# Editing a nanobody against a two-component response regulator

The target is a two-component response regulator from Paeniglutamicibacter gangotriensis, or possibly one domain of it.

Target sequence: MDRPCAVDVRAPRVAREATAQLSVRETDVLILLGAGFSNAQIGSRVHLTEDTVKGHVSAILLKLGAGNQVQAAVVAHQAGLVPPGS

Starting nanobody, numbered sequentially along the chain: DVQLVESGGGLVQAGGSLRLSCAASGFTYESIMEYWGRQAPGKGREWVSGIIRVAGLPAYASSVKGRFTISRDNAKNTLYLQMNNLKPEDTALYYCVKQVLVPGSSSGGTDRFEYWGQGTQVTVSS

In silico complex, binder last:
Amino acid sequence: MDRPCAVDVRAPRVAREATAQLSVRETDVLILLGAGFSNAQIGSRVHLTEDTVKGHVSAILLKLGAGNQVQAAVVAHQAGLVPPGS
Amino acid sequence: DVQLVESGGGLVQAGGSLRLSCAASGFTYESIMEYWGRQAPGKGREWVSGIIRVAGLPAYASSVKGRFTISRDNAKNTLYLQMNNLKPEDTALYYCVKQVLVPGSSSGGTDRFEYWGQGTQVTVSS
């Protein structure tokens, strides 16, 4: 309660601006991460090794200011990169 | 000229079927997501079904899962929505959306653009 994950009423705009910092490949990785894929599954989809995917995830976390993959997934959903029924 | 044109709507009895099409033209960048949304009169927009390029699998809202099937013809750059076992609650203006990601002017960044079709009306009578 004392540390809500939600941003203000402008959350979709803030999240969209944050994700604009990502490259096309990093955006692909974030989308899959937000859709619930594991690093190994992400690697299979975008033709990268799991170790390379981990590197992309680390860069994504840094650029988004997210402390973990769950927080990054929240940002992906707020930015409209992942549909609600996925 | 970027265009999205929906077709295939109409009036159908409950239990019937319709197939919607969304023909895309003029796009030079790959989509990151293509989806169908719908809006009934006086209600908010509802996401219905989509395809995320990198995931390769369709996704459905719980209200349509098992009844609707999304598909894509890459050669025609056309997105389809097969709607079976239609219910009066499915009555809405159905529109397609295409999101594209373009490398931005700065190294390492991207711009996202969203294009909307005009919609096609689906009316399901009881």

All structures and effects on binding are computed rather than measured, and reflect how a predictive model judges the interface.

Step 1. With asparagine in place of both Ile52 and Gly109 of the nanobody, predicted binding is reduced relative to the starting design, which serves as the reference until a variant surpasses it. Ile52, in CDR2, lies against the target's Ile31 and Pro83, while Gly109, in CDR3, only grazes target residues 20 to 22. The variant cannot be placed reliably on the target. A polar amide probably suits the nonpolar patch poorly, though either edit could be responsible.

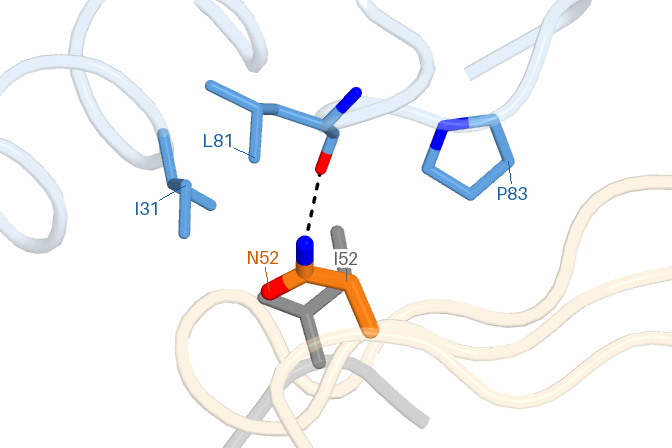
Asparagine in place of Ile52, with the old side chain in gray, the new one in orange and the target's Ile31, Leu81 and Pro83 in blue. In every panel, a dashed line is a polar contact in that particular model; a bond that most other predictions lack is treated as absent in the text.

Step 2. Arginine in place of Pro103 and glutamine in place of Arg112, both in CDR3, are predicted to be damaging. Pro103 rests on the target's Val24. Arg112 lies along the target's Arg16 and Leu81 and donates a hydrogen bond to the backbone of its Ala79, at the price of bringing two positive charges together. Glutamine would remove that repulsion, but the pair leaves the binding geometry uncertain.

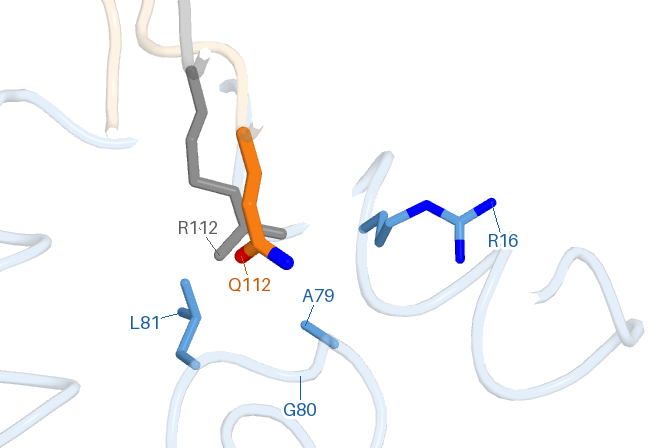
Glutamine in place of Arg112, near the target's Arg16, Ala79, Gly80 and Leu81.

Step 3. Tryptophan in place of Val54 and isoleucine in place of Ala55 make predicted affinity fall steeply. In this part of CDR2, Val54 fits against the target's Asp28, Ile31 and Leu32, and Ala55 touches the target's Phe37 while its backbone hydrogen-bonds to the target's Arg45. No dependable complex emerges, plausibly because the two larger side chains need more room than the surface allows.

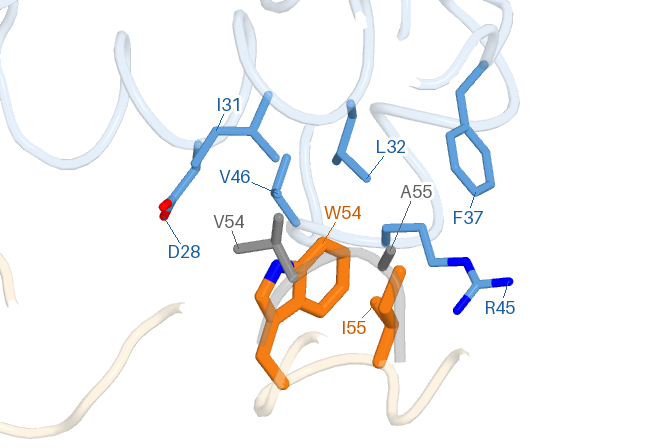
Tryptophan and isoleucine in place of Val54 and Ala55, overlaid on the reference pose with the target's Asp28, Ile31, Leu32, Phe37 and Arg45.

Step 4. Leucine in place of Gly109, with valine in place of Thr110, is predicted to destabilize the complex greatly. Thr110 ties CDR3 to the target through a main-chain hydrogen bond with Ala20, a hydrogen bond to the backbone of Leu22, and contact with Ser23 and Val24. Valine has nearly the same shape but no hydroxyl. That loss is a likely cause, although the variant has no trustworthy pose and the added leucine may also interfere.

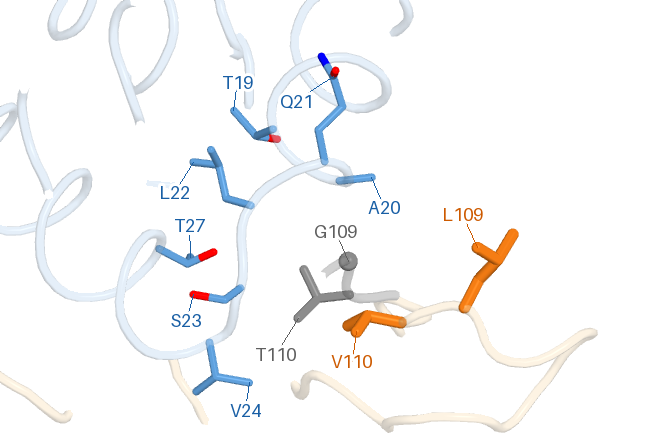
Leucine and valine in place of Gly109 and Thr110, overlaid on the reference pose with target residues Thr19 to Val24 and Thr27.

Step 5. With isoleucine in place of Arg112 as the only edit, predicted binding is sharply reduced. The nanobody no longer takes up a well-defined position. Isoleucine removes the repulsion with the target's Arg16 but cannot supply the side-chain hydrogen bond to its Ala79, which suggests that arginine's reach and bonding outweigh its charge in this design.

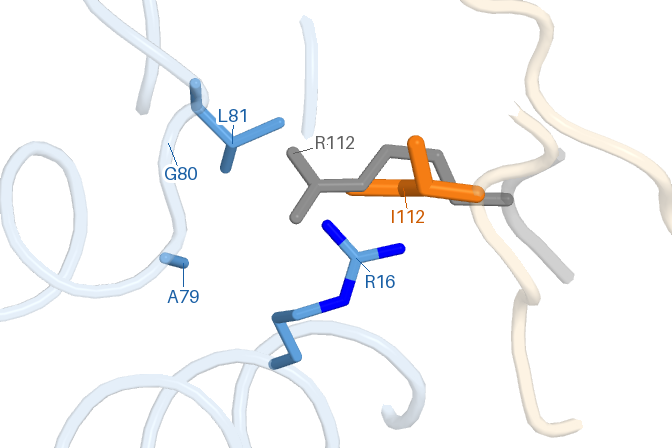
Isoleucine in place of Arg112, overlaid on the reference pose with the target's Arg16, Ala79, Gly80 and Leu81.

Step 6. Valine in place of Thr110 together with glutamine in place of Arg112 is predicted to be severely damaging. Both original side chains donate hydrogen bonds to the target's backbone, at Leu22 and Ala79 respectively. Disturbing two CDR3 attachments at once may be why no reliable arrangement is found.

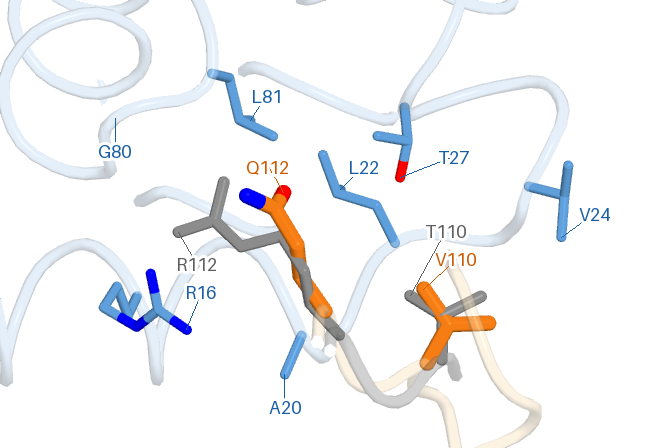
Valine and glutamine in place of Thr110 and Arg112, overlaid on the reference pose with the target's Arg16, Ala20, Leu22, Val24 and Leu81.

Step 7. With arginine in place of Glu30, predicted affinity rises, and this variant becomes the reference. Glu30, in CDR1, has no lasting contact with the target, whereas Arg30 forms a salt bridge with the target's Asp28. The nanobody's Arg53 gives up its own bridge to that aspartate, and its Ile52 leaves the target's Ile31. Since one bridge replaces another, the gain may come from better geometry or from removing a negative charge near Asp28.

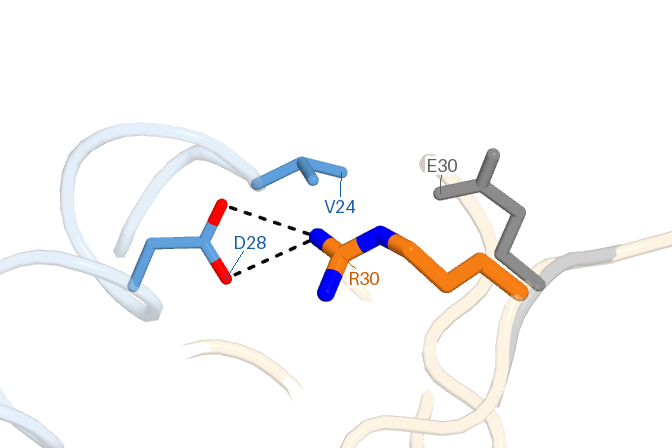
Arginine in place of Glu30, with the target's Val24 and Asp28.

Step 8. Aspartate in place of both Gly56 and Glu114 is predicted to be advantageous, and both edits are carried forward. In CDR3, Glu114 only brushes the target's Arg3, but the shorter Asp114 forms a salt bridge with the target's Arg16. The main-chain hydrogen bond between nanobody Gly108 and target Ser23, seen in the starting design, also returns. In CDR2, Gly56 skims the target's Arg45 and Asp56 has no steady partner. The new bridge is thus the likelier source of the gain, though it is not tested alone.

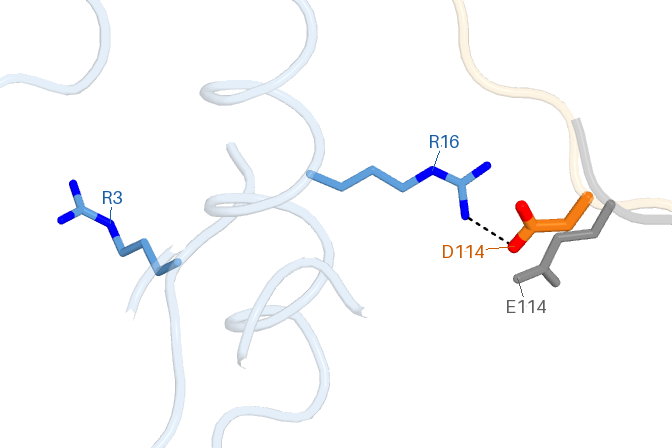
Aspartate in place of Glu114, with the target's Arg3 and Arg16.

Step 9. Methionine in place of Ile32 and aspartate in place of Arg112 bring a large fall in predicted affinity. Ile32, in CDR1, covers the target's Ile31, and Arg112 now adds a main-chain hydrogen bond to the target's Arg16 to its earlier contacts. An acid might seem a natural partner for Arg16, but aspartate offers little nonpolar surface to the target's Leu81 and sits close to the nanobody's Asp114. Without a credible pose or separate tests, this explanation is tentative.

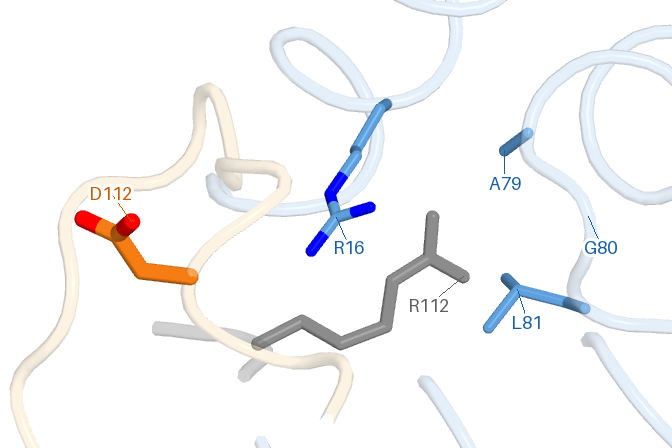
Aspartate in place of Arg112, overlaid on the reference pose with the target's Arg16, Ala79, Gly80 and Leu81.

Step 10. With phenylalanine in place of Leu101 and asparagine in place of Asp114, predicted binding is reduced. The ring in CDR3 meets the same target residues as leucine, Val24 and Thr27, while neutral Asn114 loses the bridge to the target's Arg16. The nanobody's Arg112 gains a hydrogen bond to target Thr19, but its Ile32 leaves target Ile31, and its Gly108 and Thr110 lose contacts with target Ser23. The missing charge probably matters, and the ring may contribute.

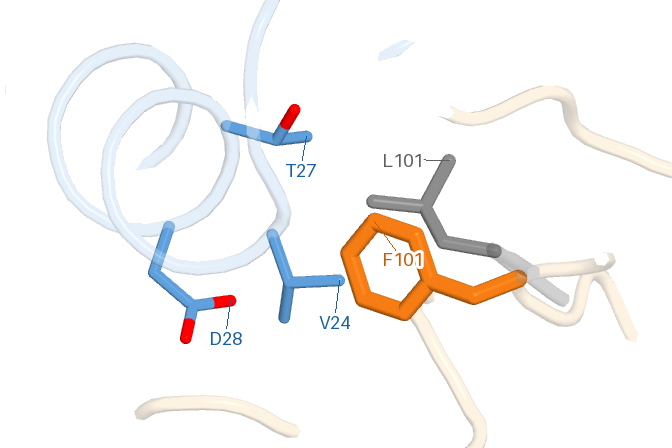
Phenylalanine in place of Leu101, with the target's Val24, Thr27 and Asp28.

Step 11. Tyrosine in place of both Val54 and Arg112 is predicted to destabilize the complex strongly. The valine sits against the target's Asp28 and Leu32, and the flexible arginine runs along its Arg16 and Leu81. Rigid aromatic rings may fit poorly at either site, but the variant's placement is too uncertain to show which.

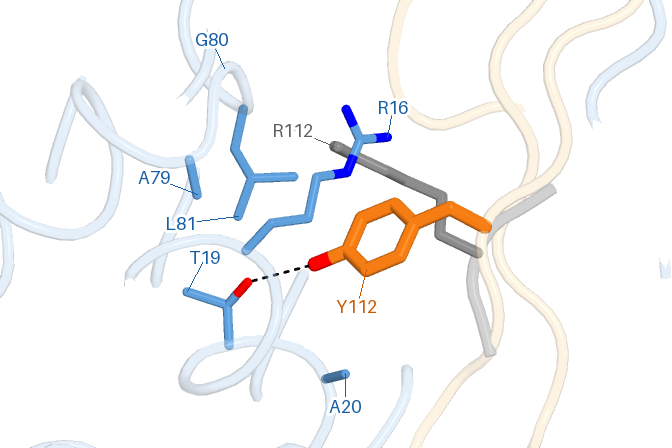
Tyrosine in place of Arg112, with the target's Arg16, Thr19, Ala20, Ala79, Gly80 and Leu81.

Step 12. With leucine in place of Gly104 and isoleucine in place of Arg112, predicted binding is improved, and both edits enter the reference. Position 104, in CDR3, has no persistent target contact before or after. Ile112 keeps the contact with the target's Arg16 and Leu81 and sheds the charge repulsion, though arginine's hydrogen bonds go, as does the bond from nanobody Gly108 to target Ser23. The contrast with step 5 suggests that context matters: the salt bridges acquired since may make arginine's bonds dispensable. An indirect effect of Leu104 is also possible.

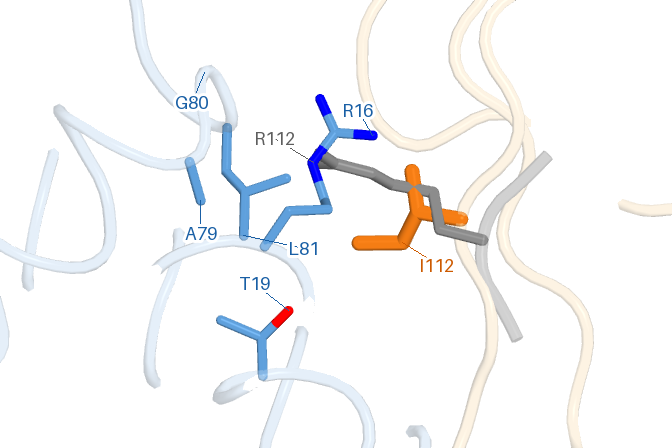
Isoleucine in place of Arg112, with the target's Arg16, Thr19, Ala79, Gly80 and Leu81.

Step 13. Isoleucine in place of Val54 and methionine in place of Gln99 are predicted to be highly damaging. Ile54 keeps valine's contacts and adds the target's Ile31. Gln99, in CDR3, hydrogen-bonds to the backbone of the target's Gly80, whereas methionine makes only glancing contact with the target's Arg16, Gly80 and Leu81. The nanobody shifts, and its Leu57 leaves the target's Phe37. The lost hydrogen bond looks the more probable cause.

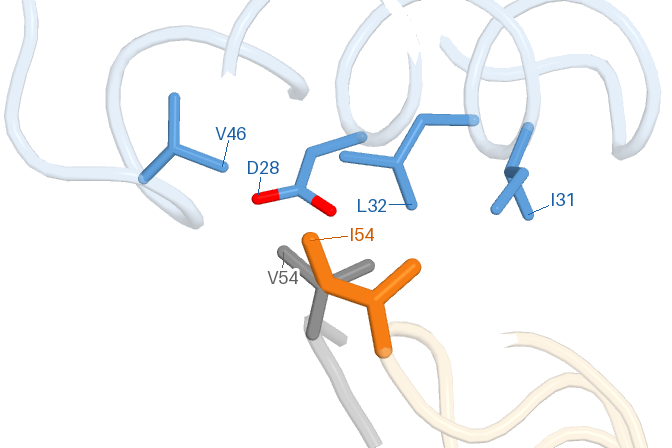
Isoleucine in place of Val54, with the target's Asp28, Ile31, Leu32 and Val46.

Step 14. Isoleucine in place of Val54, alone, leaves predicted binding essentially unchanged, and the reference keeps valine. The extra carbon reaches the target's Val46 while contact with its Asp28 and Leu32 persists. The site appears to accept a slightly larger branched residue without rewarding it, which points to Met99 as the main liability in step 13.

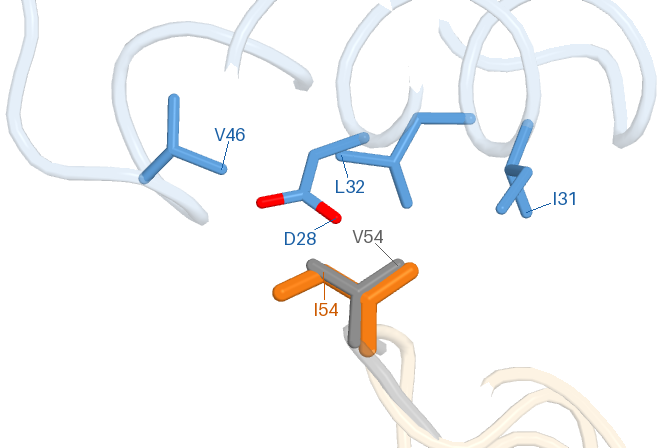
Isoleucine in place of Val54, beside the target's Asp28, Ile31, Leu32 and Val46.

Step 15. With methionine in place of Thr110 and tyrosine in place of Asp114, predicted affinity falls sharply. Met110 keeps the main-chain bond to the target's Ala20 and contact with its Val24, but loses both hydrogen bonds that threonine now makes to its Leu22, along with contact with its Ser23. Tyr114 exchanges the salt bridge for marginal contacts. The nanobody moves: its Ala55 settles against target Arg45, but its Leu101 and Pro103 leave target Val24 and its Met33 leaves target Val82. The two polar anchors may therefore help hold the nonpolar contacts in register.

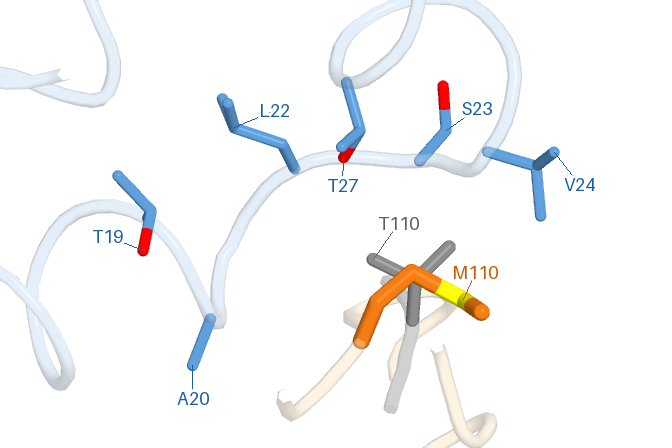
Methionine in place of Thr110, with the target's Thr19, Ala20, Leu22, Ser23, Val24 and Thr27.

Step 16. Tyrosine in place of Leu101 and arginine in place of Gly108 are predicted to destabilize the complex. Tyr101 still covers the target's Val24 and Thr27 and adds a hydrogen bond to its Asp28, and nanobody Ile112 gains a main-chain bond to target Arg16. However, Arg108 finds no steady partner where glycine skims the target's Leu22 and Ser23, and the nanobody's Pro103 and Thr110 part from target Val24 and Ser23 respectively. The added bonds apparently fail to repay a looser CDR3 fit.

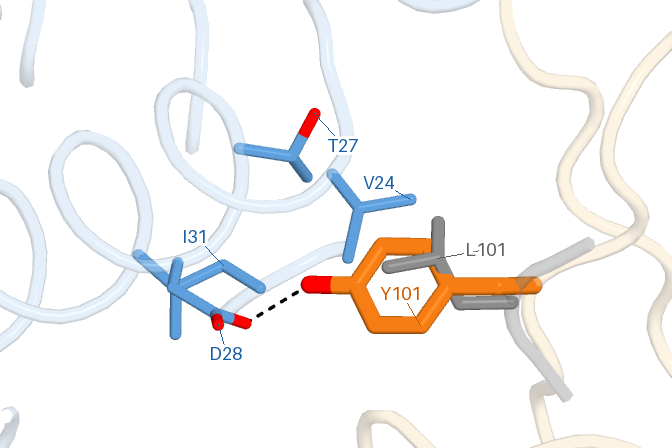
Tyrosine in place of Leu101, with the target's Val24, Thr27, Asp28 and Ile31.

Step 17. Methionine in place of Gln99, by itself, greatly reduces predicted binding. No well-defined complex remains. Methionine is similar to glutamine in length but cannot donate a hydrogen bond to the backbone of the target's Gly80, so the amide seems to be what counts, in agreement with steps 13 and 14.

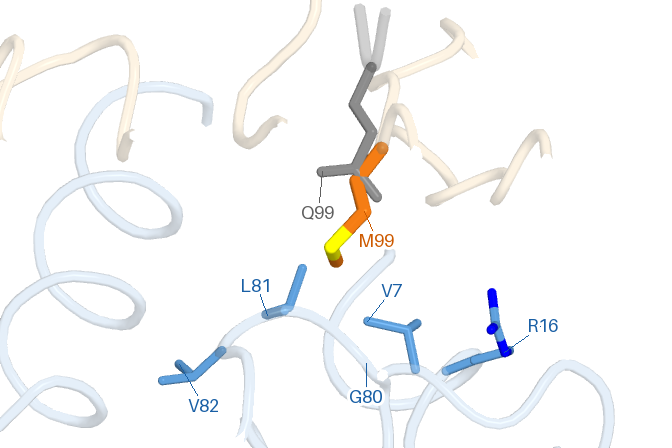
Methionine in place of Gln99, with the target's Val7, Arg16, Gly80, Leu81 and Val82.

The best design is the reference from step 12, carrying Arg30, Asp56, Leu104, Ile112 and Asp114. Its predicted binding is greatly improved over the start, and its interface is modelled with confidence.

Final nanobody: DVQLVESGGGLVQAGGSLRLSCAASGFTYRSIMEYWGRQAPGKGREWVSGIIRVADLPAYASSVKGRFTISRDNAKNTLYLQMNNLKPEDTALYYCVKQVLVPLSSSGGTDIFDYWGQGTQVTVSS

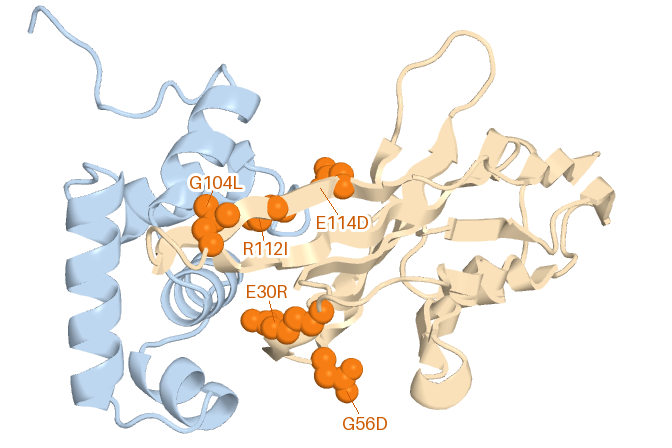
The whole final complex, with the target in pale blue, the nanobody in pale orange and the side chains that differ from the start as orange spheres.

The predictions favor a binder that meets the target's charges with their opposites: arginine at position 30 for Asp28, and aspartate at 114 for Arg16. They also favor side chains that hydrogen-bond to the target's backbone, most clearly Gln99 at target Gly80 and, on the evidence of paired edits, Thr110 at target Leu22. Nonpolar residues supply much of the rest. The nanobody's Met33, Trp47, Ile52 and Ala59 gather around target Pro83, its Leu101 and Pro103 cover target Val24, and its Ile32 and Leu57 meet target Ile31 and Phe37. Position 54 suits valine or isoleucine, while isoleucine at 112 is favored only alongside the other retained edits.

The predictions argue against replacing the polar anchors at 99, 110 and 114 with side chains that cannot make the same bonds. Variants with aromatic rings at 54 or 101 also fare worse, although each carries a second edit. An added contact offers little predicted benefit when the surrounding fit is lost.